Designing a minibinder for a Gemmatimonadota nucleotidyltransferase domain

A histidine sits on a loop of the target, just ahead of a short helical stretch, and offers a binder both a ring to pack against and a backbone to hydrogen-bond with. The target is a nucleotidyltransferase domain-containing protein from Gemmatimonadota, possibly a single domain of it, and the binder is a helical minibinder of 64 residues.

Target sequence: MEAVGTGGRRNVTASAPITGIEDRLLEKLTGVFFAYSDLDSVILFGSRATGTASPRSDIDLATRGILSRRRLGRLKLDLEDLDIPQRCDVVALEKVRHEPLKRHIKAVGVTIYRRARVRDRETGQR

Starting binder: SEEELIDEIVRMLREKMGPELNEEQAREVLRQLIEETDSMRFVRRNKRLIVSLVAEALRAMAAQ

The predicted pose of the binder on its target:
Amino acid sequence: MEAVGTGGRRNVTASAPITGIEDRLLEKLTGVFFAYSDLDSVILFGSRATGTASPRSDIDLATRGILSRRRLGRLKLDLEDLDIPQRCDVVALEKVRHEPLKRHIKAVGVTIYRRARVRDRETGQR
Amino acid sequence: SEEELIDEIVRMLREKMGPELNEEQAREVLRQLIEETDSMRFVRRNKRLIVSLVAEALRAMAAQ
Repeated sequence: MEAVGTGGRRNVTASAPITGIEDRLLEKLTGVFFAYSDLDSVILFGSRATGTASPRSDIDLATRGILSRRRLGRLKLDLEDLDIPQRCDVVALEKVRHEPLKRHIKAVGVTIYRRARVRDRETGQR
Repeated sequence: SEEELIDEIVRMLREKMGPELNEEQAREVLRQLIEETDSMRFVRRNKRLIVSLVAEALRAMAAQ
């Protein structure tokens, strides 16, 4: 006979949060990302990924997938239009030819968005 | 300004690398990095990281 409904207390046992980005901020960013079918993934790097950020620190993002300069520019503008105090710096990983920087982003980066694709779900067998 | 940012980072590179620093190459690598990232603000906020990455690149170029 278990007592139910007496605890109005719900512990938020939040899953391991993405370090450096609050859930509310991540939701706003992801809302923009979902609109881009050509955006494969977004990697957070910089101080927010390495744990040295303050709440006001910029959000350093590296993108994969968007190859069009026009589309990348539109993504940057949509992020700037978000009603958030932070600024986003967006680096298209495909454009980075500086190998040490590319390696750095891959080493410290945290994937915060990955577009699910029909092919990705099917190709676990290919 | 871009040149002021580059001057500052070259100064930091000189402190890190001393006489092995090729300043002309350093400036060229920095301009390329600014162009590739399309963000002077990213570079300005991450100067210590940029110094390390550029030093690595310059040493690799010298080894060729």

All structures and binding outcomes here are computed, and none has been measured. Each mutant is built on and compared with the working design, the best binder up to that point. Every swap is in the binder.

Mutant 1. Problem: Should Val43Ile go into the next round of design? Solution: Yes; it is predicted to boost binding greatly. Neither valine nor isoleucine at this position in the binder's third helix keeps steady contact with the target, so contacts do not explain the gain. The extra carbon may improve the binder's own packing. Ile43 joins the working design.

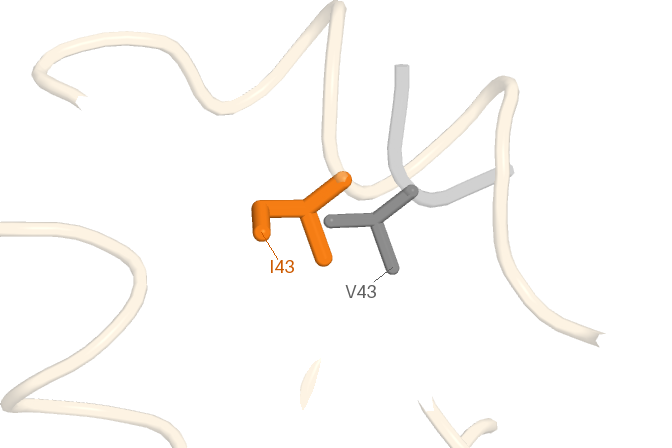
Val43Ile, with the old side chain gray and the new one orange; target residues, blue in these close-ups, are too distant to be drawn here. The close-ups each come from a single predicted structure, whose polar contacts are dashed; the description keeps to bonds found in a majority of the models.

Mutant 2. Problem: Say we engineer Leu53Phe + Glu56Asn into the binder. Gain, loss, or no real change? Solution: A large predicted loss. In the third helix, Leu53 packs against the target's Pro100 and Leu101, while Glu56 rests on Pro100 and forms a salt bridge with Arg103. The mutant cannot be placed reliably on the target. Phenylalanine adds bulk and asparagine removes a charge, and either could be responsible. Neither swap is kept.

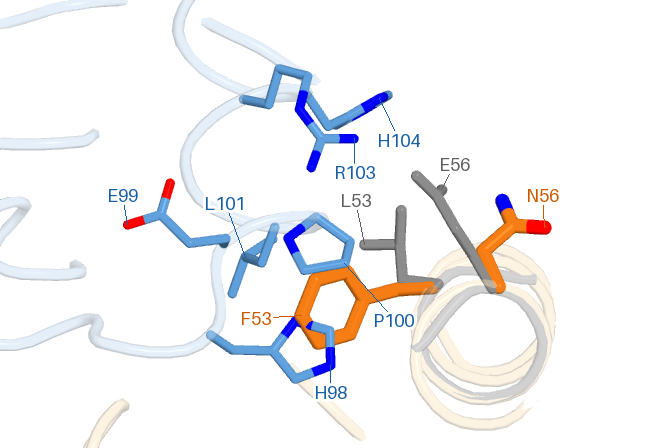
Leu53Phe + Glu56Asn, overlaid on the earlier pose near the target's Pro100, Leu101 and Arg103.

Mutant 3. Problem: What happens to binding when the binder carries Arg41Lys + Glu56Leu? Solution: Predicted binding deteriorates sharply, and no dependable pose emerges. In the working design, Arg41 pairs with the target's Asp89 and Glu56 with its Arg103. Lysine keeps the positive charge but lacks arginine's broad hydrogen-bonding tip, and leucine cannot form a salt bridge. Their separate effects are unknown, and both are dropped.

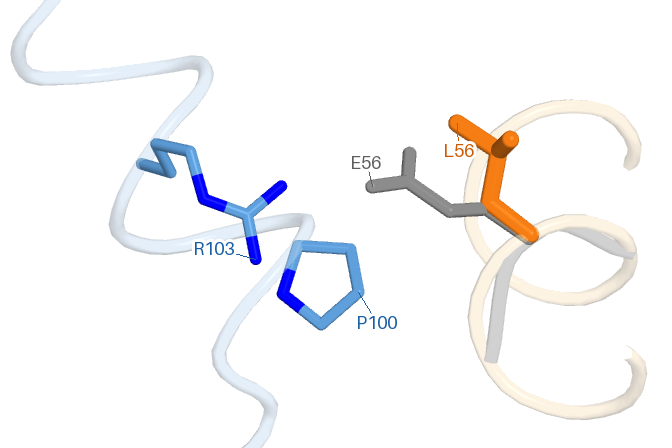
Glu56Leu, overlaid on the earlier pose beside the target's Pro100 and Arg103.

Mutant 4. Problem: Is Leu33Tyr + Arg45His a gain or a loss for binding, in your view? Solution: Seemingly a heavy loss, as modelled. Leu33, in the second helix, leans on the target's loop histidine, His98. The binder's Arg45, in the third, bridges to the target's Asp58 and Asp89. The mutant's placement is uncertain. Tyrosine may crowd His98, or the shorter, mostly neutral histidine may serve the aspartates poorly. The working design stands.

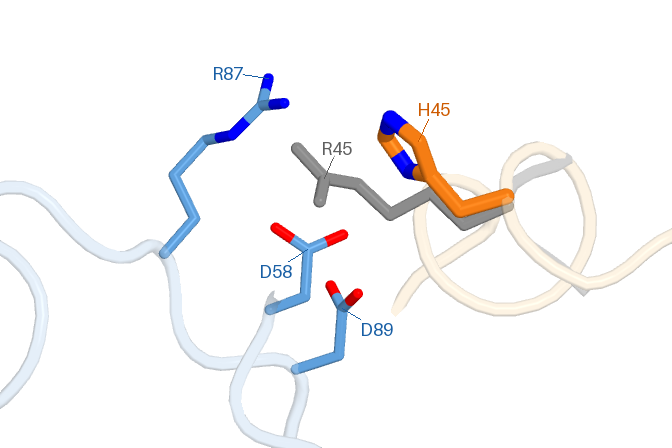
Arg45His, overlaid on the earlier pose near the target's Asp58, Arg87 and Asp89.

Mutant 5. Problem: Is Asp38Pro + Phe42Ser expected to increase affinity? Solution: No; a large decrease is expected. Asp38, in the loop between the second and third helices, forms salt bridges with the target's Arg69 and Lys76, plus a backbone hydrogen bond to Lys76. Phe42 covers the target's Phe45, Asp89, Val91 and Leu101. The swaps remove a charge and a broad nonpolar surface together, which plausibly explains why no convincing complex forms. Both are discarded.

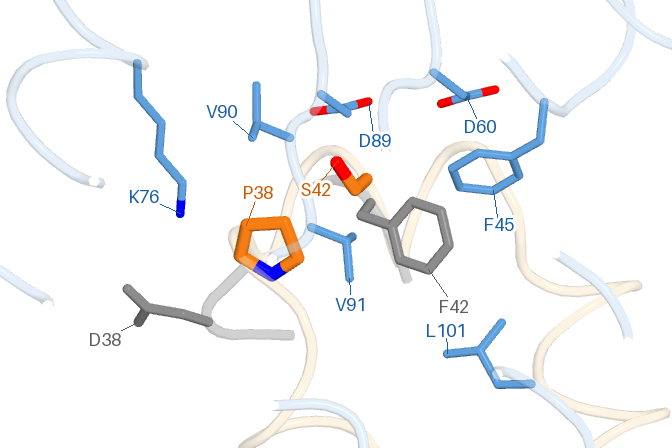
Asp38Pro + Phe42Ser, overlaid on the earlier pose near the target's Phe45, Lys76, Asp89, Val91 and Leu101.

Mutant 6. Problem: Is binding impaired by Glu36Asp + Ala57Lys? Solution: Not at all; it is predicted to be enhanced. Like the glutamate, Asp36 in the second helix packs on the target's Val96 and Arg97 and hydrogen-bonds to the backbone of Arg97 and His98. It adds contact with Lys95 and a salt bridge to Arg97, which the binder's Gln32 and Glu35 now also engage. Ala57 only grazes the target's His98 and Pro100, whereas the longer Lys57 lies against both. Either swap may supply the gain, and both enter the working design.

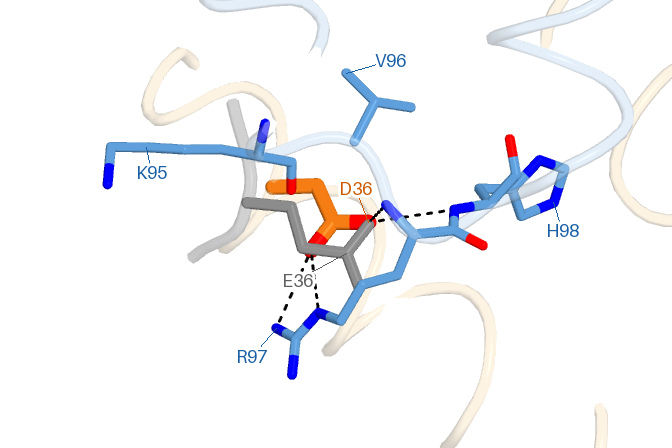
Glu36Asp beside the target's Lys95, Val96, Arg97 and His98.

Mutant 7. Problem: Should Leu33Phe + Leu53Lys go into the next round? Solution: No; the pair is predicted to undermine binding severely. Leu33 now touches the target's His98 and Leu101, and Leu53 its Pro100 and Leu101. The mutant finds no trustworthy pose. A charge on this nonpolar patch is a likely burden, though the larger ring at position 33 may also fit badly. Both leucines stay.

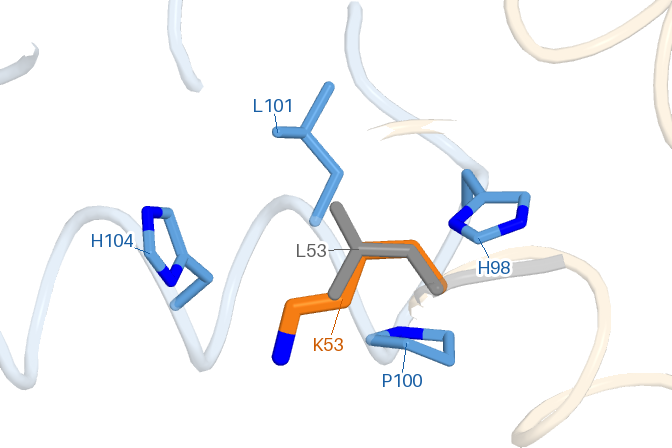
Leu53Lys, overlaid on the earlier pose near the target's His98, Pro100, Leu101 and His104.

Mutant 8. Problem: Say we introduce Asp36Asn + Ser39Gln. Gain, loss, or no real change? Solution: A large computed loss, with the binder's position left unresolved. Asp36 holds the target's Arg97 by a salt bridge and accepts hydrogen bonds from that loop's backbone. Neutral asparagine cannot make the bridge and is a weaker acceptor. Ser39, in the binder's loop, just brushes the target's Asp89, and glutamine may need more room there. Neither is adopted.

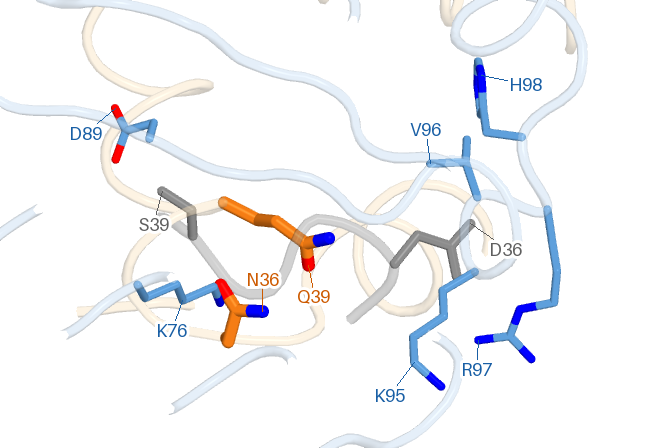
Asp36Asn + Ser39Gln, overlaid on the earlier pose near the target's Asp89, Arg97 and His98.

Mutant 9. Problem: What happens to binding with Asp36Glu + Arg45Lys? Solution: It improves in the prediction. The restored Glu36 keeps the packing and backbone hydrogen bonds along the target's loop but loses the salt bridge to Arg97. Arg45 bridges to the target's Asp58, Asp60 and Asp89, whereas Lys45 scarcely reaches Asp58. The binder's Gln32 and Glu35 also let go of Arg97, and Leu33 of Leu101. These losses do not explain a gain, and neither swap can be credited alone. Both are carried forward.

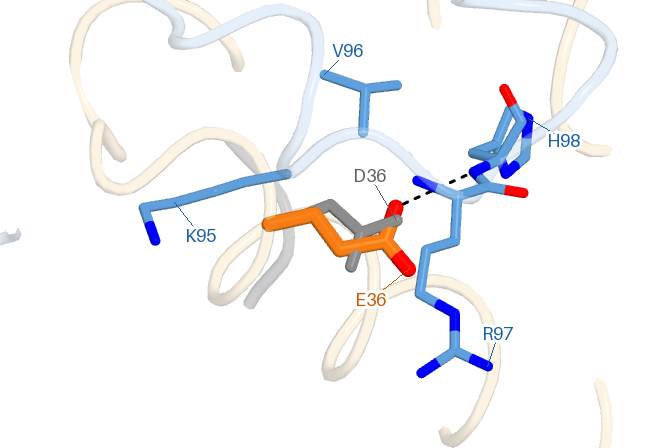
Asp36Glu beside the target's Lys95, Val96, Arg97 and His98.

Mutant 10. Problem: Would you call Lys45Glu + Glu56Leu a gain or a loss? Solution: A steep predicted loss, without a credible pose. The binder's Lys45 makes little contact, but glutamate there would put a negative charge near the target's Asp58. Leucine at position 56 gives up the bridge to the target's Arg103. Every mutant so far that replaces Glu56 fares badly, though always with a second swap. The working design is unchanged.

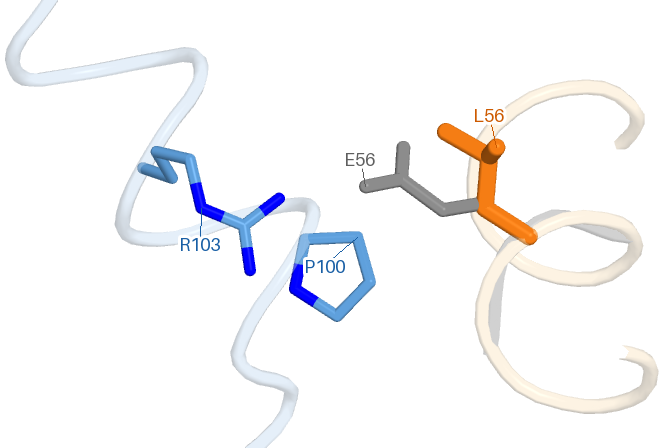
Glu56Leu, overlaid on the earlier pose next to the target's Pro100 and Arg103.

Mutant 11. Problem: Is Leu53Phe alone expected to increase affinity? Solution: No; a large decrease is expected. Leu53 nestles against the target's Pro100, Leu101 and His104, and with phenylalanine no reliable complex is found. Both side chains are nonpolar, so size or shape is the likely problem. This swap could by itself account for mutant 2. Leucine is retained.

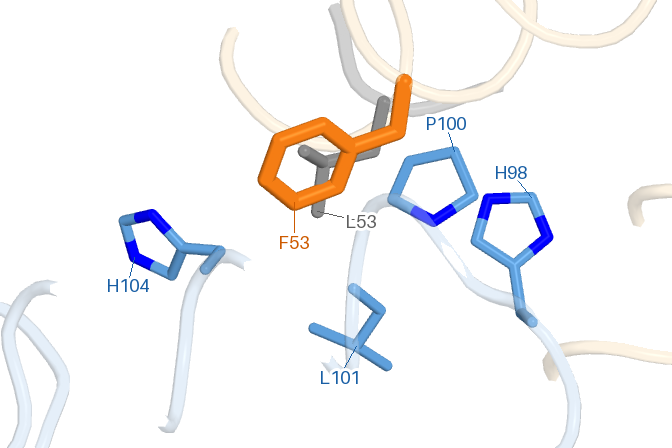
Leu53Phe with the target's His98, Pro100, Leu101 and His104.

Mutant 12. Problem: Is binding impaired by Asp38Asn + Lys45Ala? Solution: Yes, badly, according to the prediction. Asp38 has a salt bridge and a backbone hydrogen bond to the target's Lys76, while Asn38 only skims Lys76 and Arg69. Ala45, like the lysine, makes slight contact. The binder's Arg41 also loses its bridge to the target's Asp58, and Glu36 its contact with Lys95. The missing charge at position 38 is a reasonable suspect, but it is not tested alone. Both swaps are set aside.

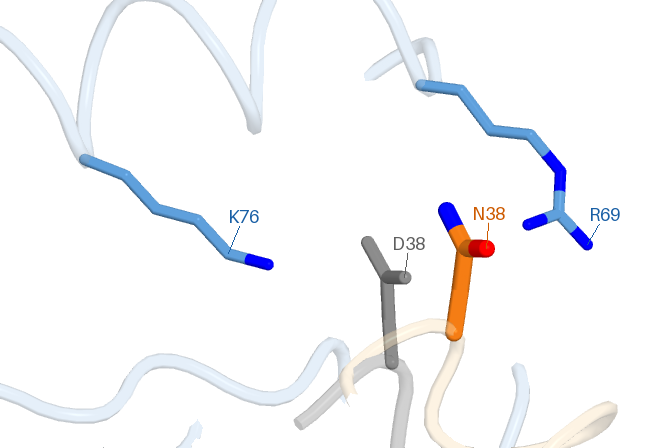
Asp38Asn beside the target's Arg69 and Lys76.

Mutant 13. Problem: Should Phe42Arg go into the next round? Solution: No; it is predicted to weaken binding drastically. Phe42, in the third helix, packs against the target's Phe45, Asp60, Asp89 and Leu101. The two aspartates might seem to invite arginine, yet the mutant has no well-defined pose. The spot appears to need a nonpolar ring more than a countercharge, which also fits the serine in mutant 5. Phe42 remains.

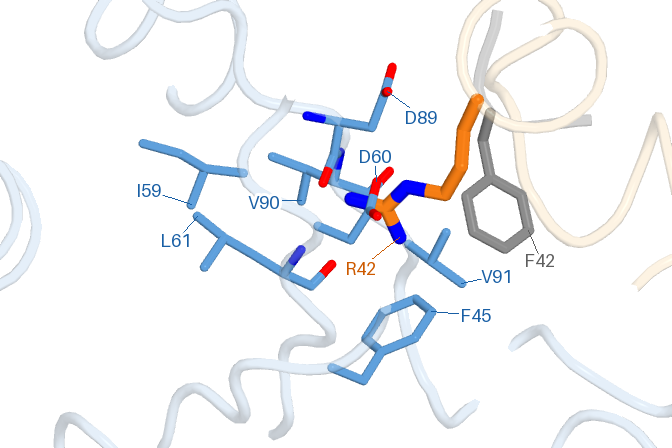
Phe42Arg, overlaid on the earlier pose near the target's Phe45, Asp60, Asp89 and Val91.

Mutant 14. Problem: Say we engineer in Arg41Ala. Gain, loss, or no real change? Solution: A predicted loss, though a more moderate one. Arg41, early in the third helix, forms salt bridges with the target's Asp58 and Asp89 and packs on its Arg87. Alanine keeps only a faint touch on Asp89. The bridges and packing seem to outweigh any repulsion between the two arginines, so Arg41 stays.

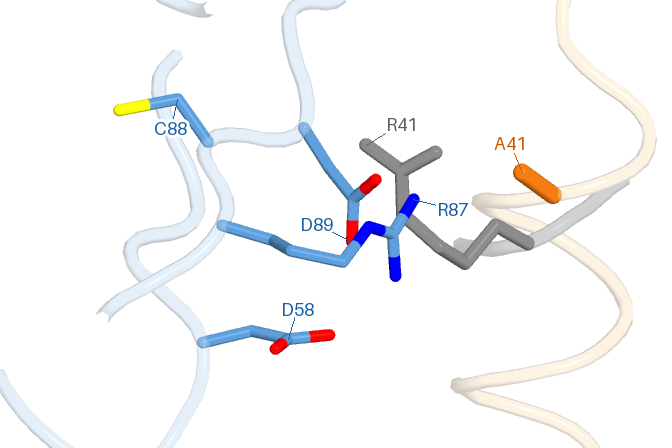
Arg41Ala with the target's Asp58, Arg87 and Asp89.

Mutant 15. Problem: What happens to binding when the binder carries Lys57Met? Solution: Modelled binding deteriorates greatly. Methionine packs on the target's His98 and Pro100 just as lysine does. The binder's Gln32 and Glu36 even gain hydrogen bonds to His98, while Leu53 loses contact with His104. These shifts do not readily explain so large a drop; lysine's charge may matter in a way they miss. Lys57 is kept.

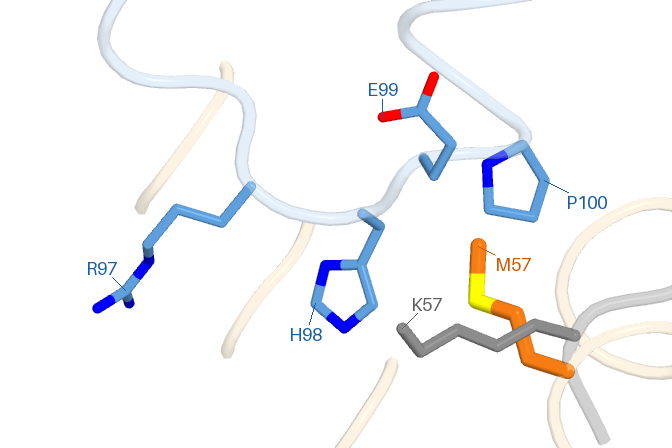
Lys57Met with the target's Arg97, His98, Glu99 and Pro100.

Mutant 16. Problem: Is Leu33Asn + Glu36Trp a gain or a loss, in your view? Solution: Seemingly a large loss, and the computed placement is unreliable. Leu33 rests on the target's His98, while Glu36 lies along Lys95 to Arg97 and hydrogen-bonds to the backbone of Arg97 and His98. Asparagine offers less nonpolar surface, and bulky tryptophan has no carboxylate to accept those bonds. Either could dislodge the second helix, and neither is kept.

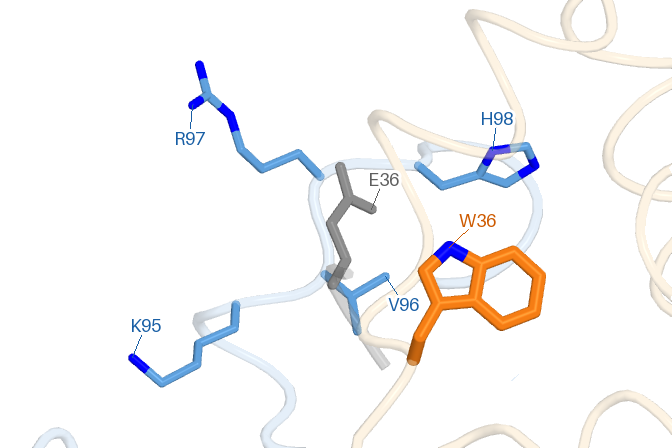
Glu36Trp, overlaid on the earlier pose beside the target's Lys95, Val96, Arg97 and His98.

The best design overall is mutant 9, which differs from the start by Val43Ile + Arg45Lys + Ala57Lys. Its interface is modelled with confidence, and its predicted binding is far better than that of the starting binder.

Final binder: SEEELIDEIVRMLREKMGPELNEEQAREVLRQLIEETDSMRFIRKNKRLIVSLVAEKLRAMAAQ

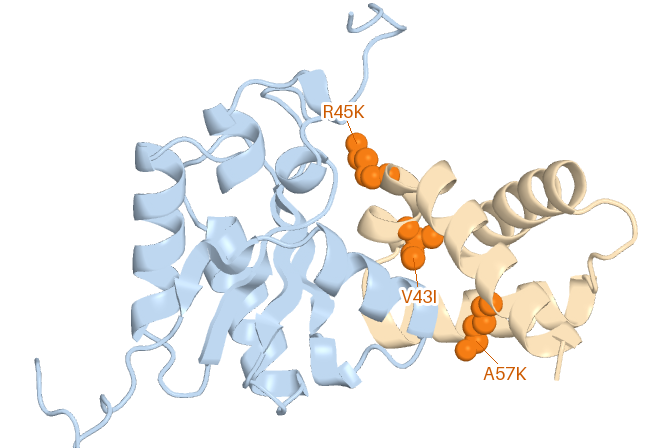
The whole final complex, with the target pale blue, the binder pale orange and the side chains that differ from the start as orange spheres.

For this target, the predictions favor a nonpolar center ringed by charges. Single swaps support the binder's Phe42 against the target's Phe45 and Leu101, Leu53 against Pro100, Leu101 and His104, Arg41 between Asp58 and Asp89, and Lys57 over His98 and Pro100. They also favor isoleucine at binder position 43, away from the target.

Paired swaps suggest, less firmly, keeping the binder's Leu33 on His98, an acidic residue at position 36 for the backbone of Arg97 and His98, Asp38 facing Lys76, and Glu56 facing Arg103. Position 45 does well with lysine and appears not to need salt bridges. The predictions disfavor arginine at 42, phenylalanine at 53, alanine at 41 and methionine at 57, and they caution against neutralizing the acidic residues at 36, 38 and 56.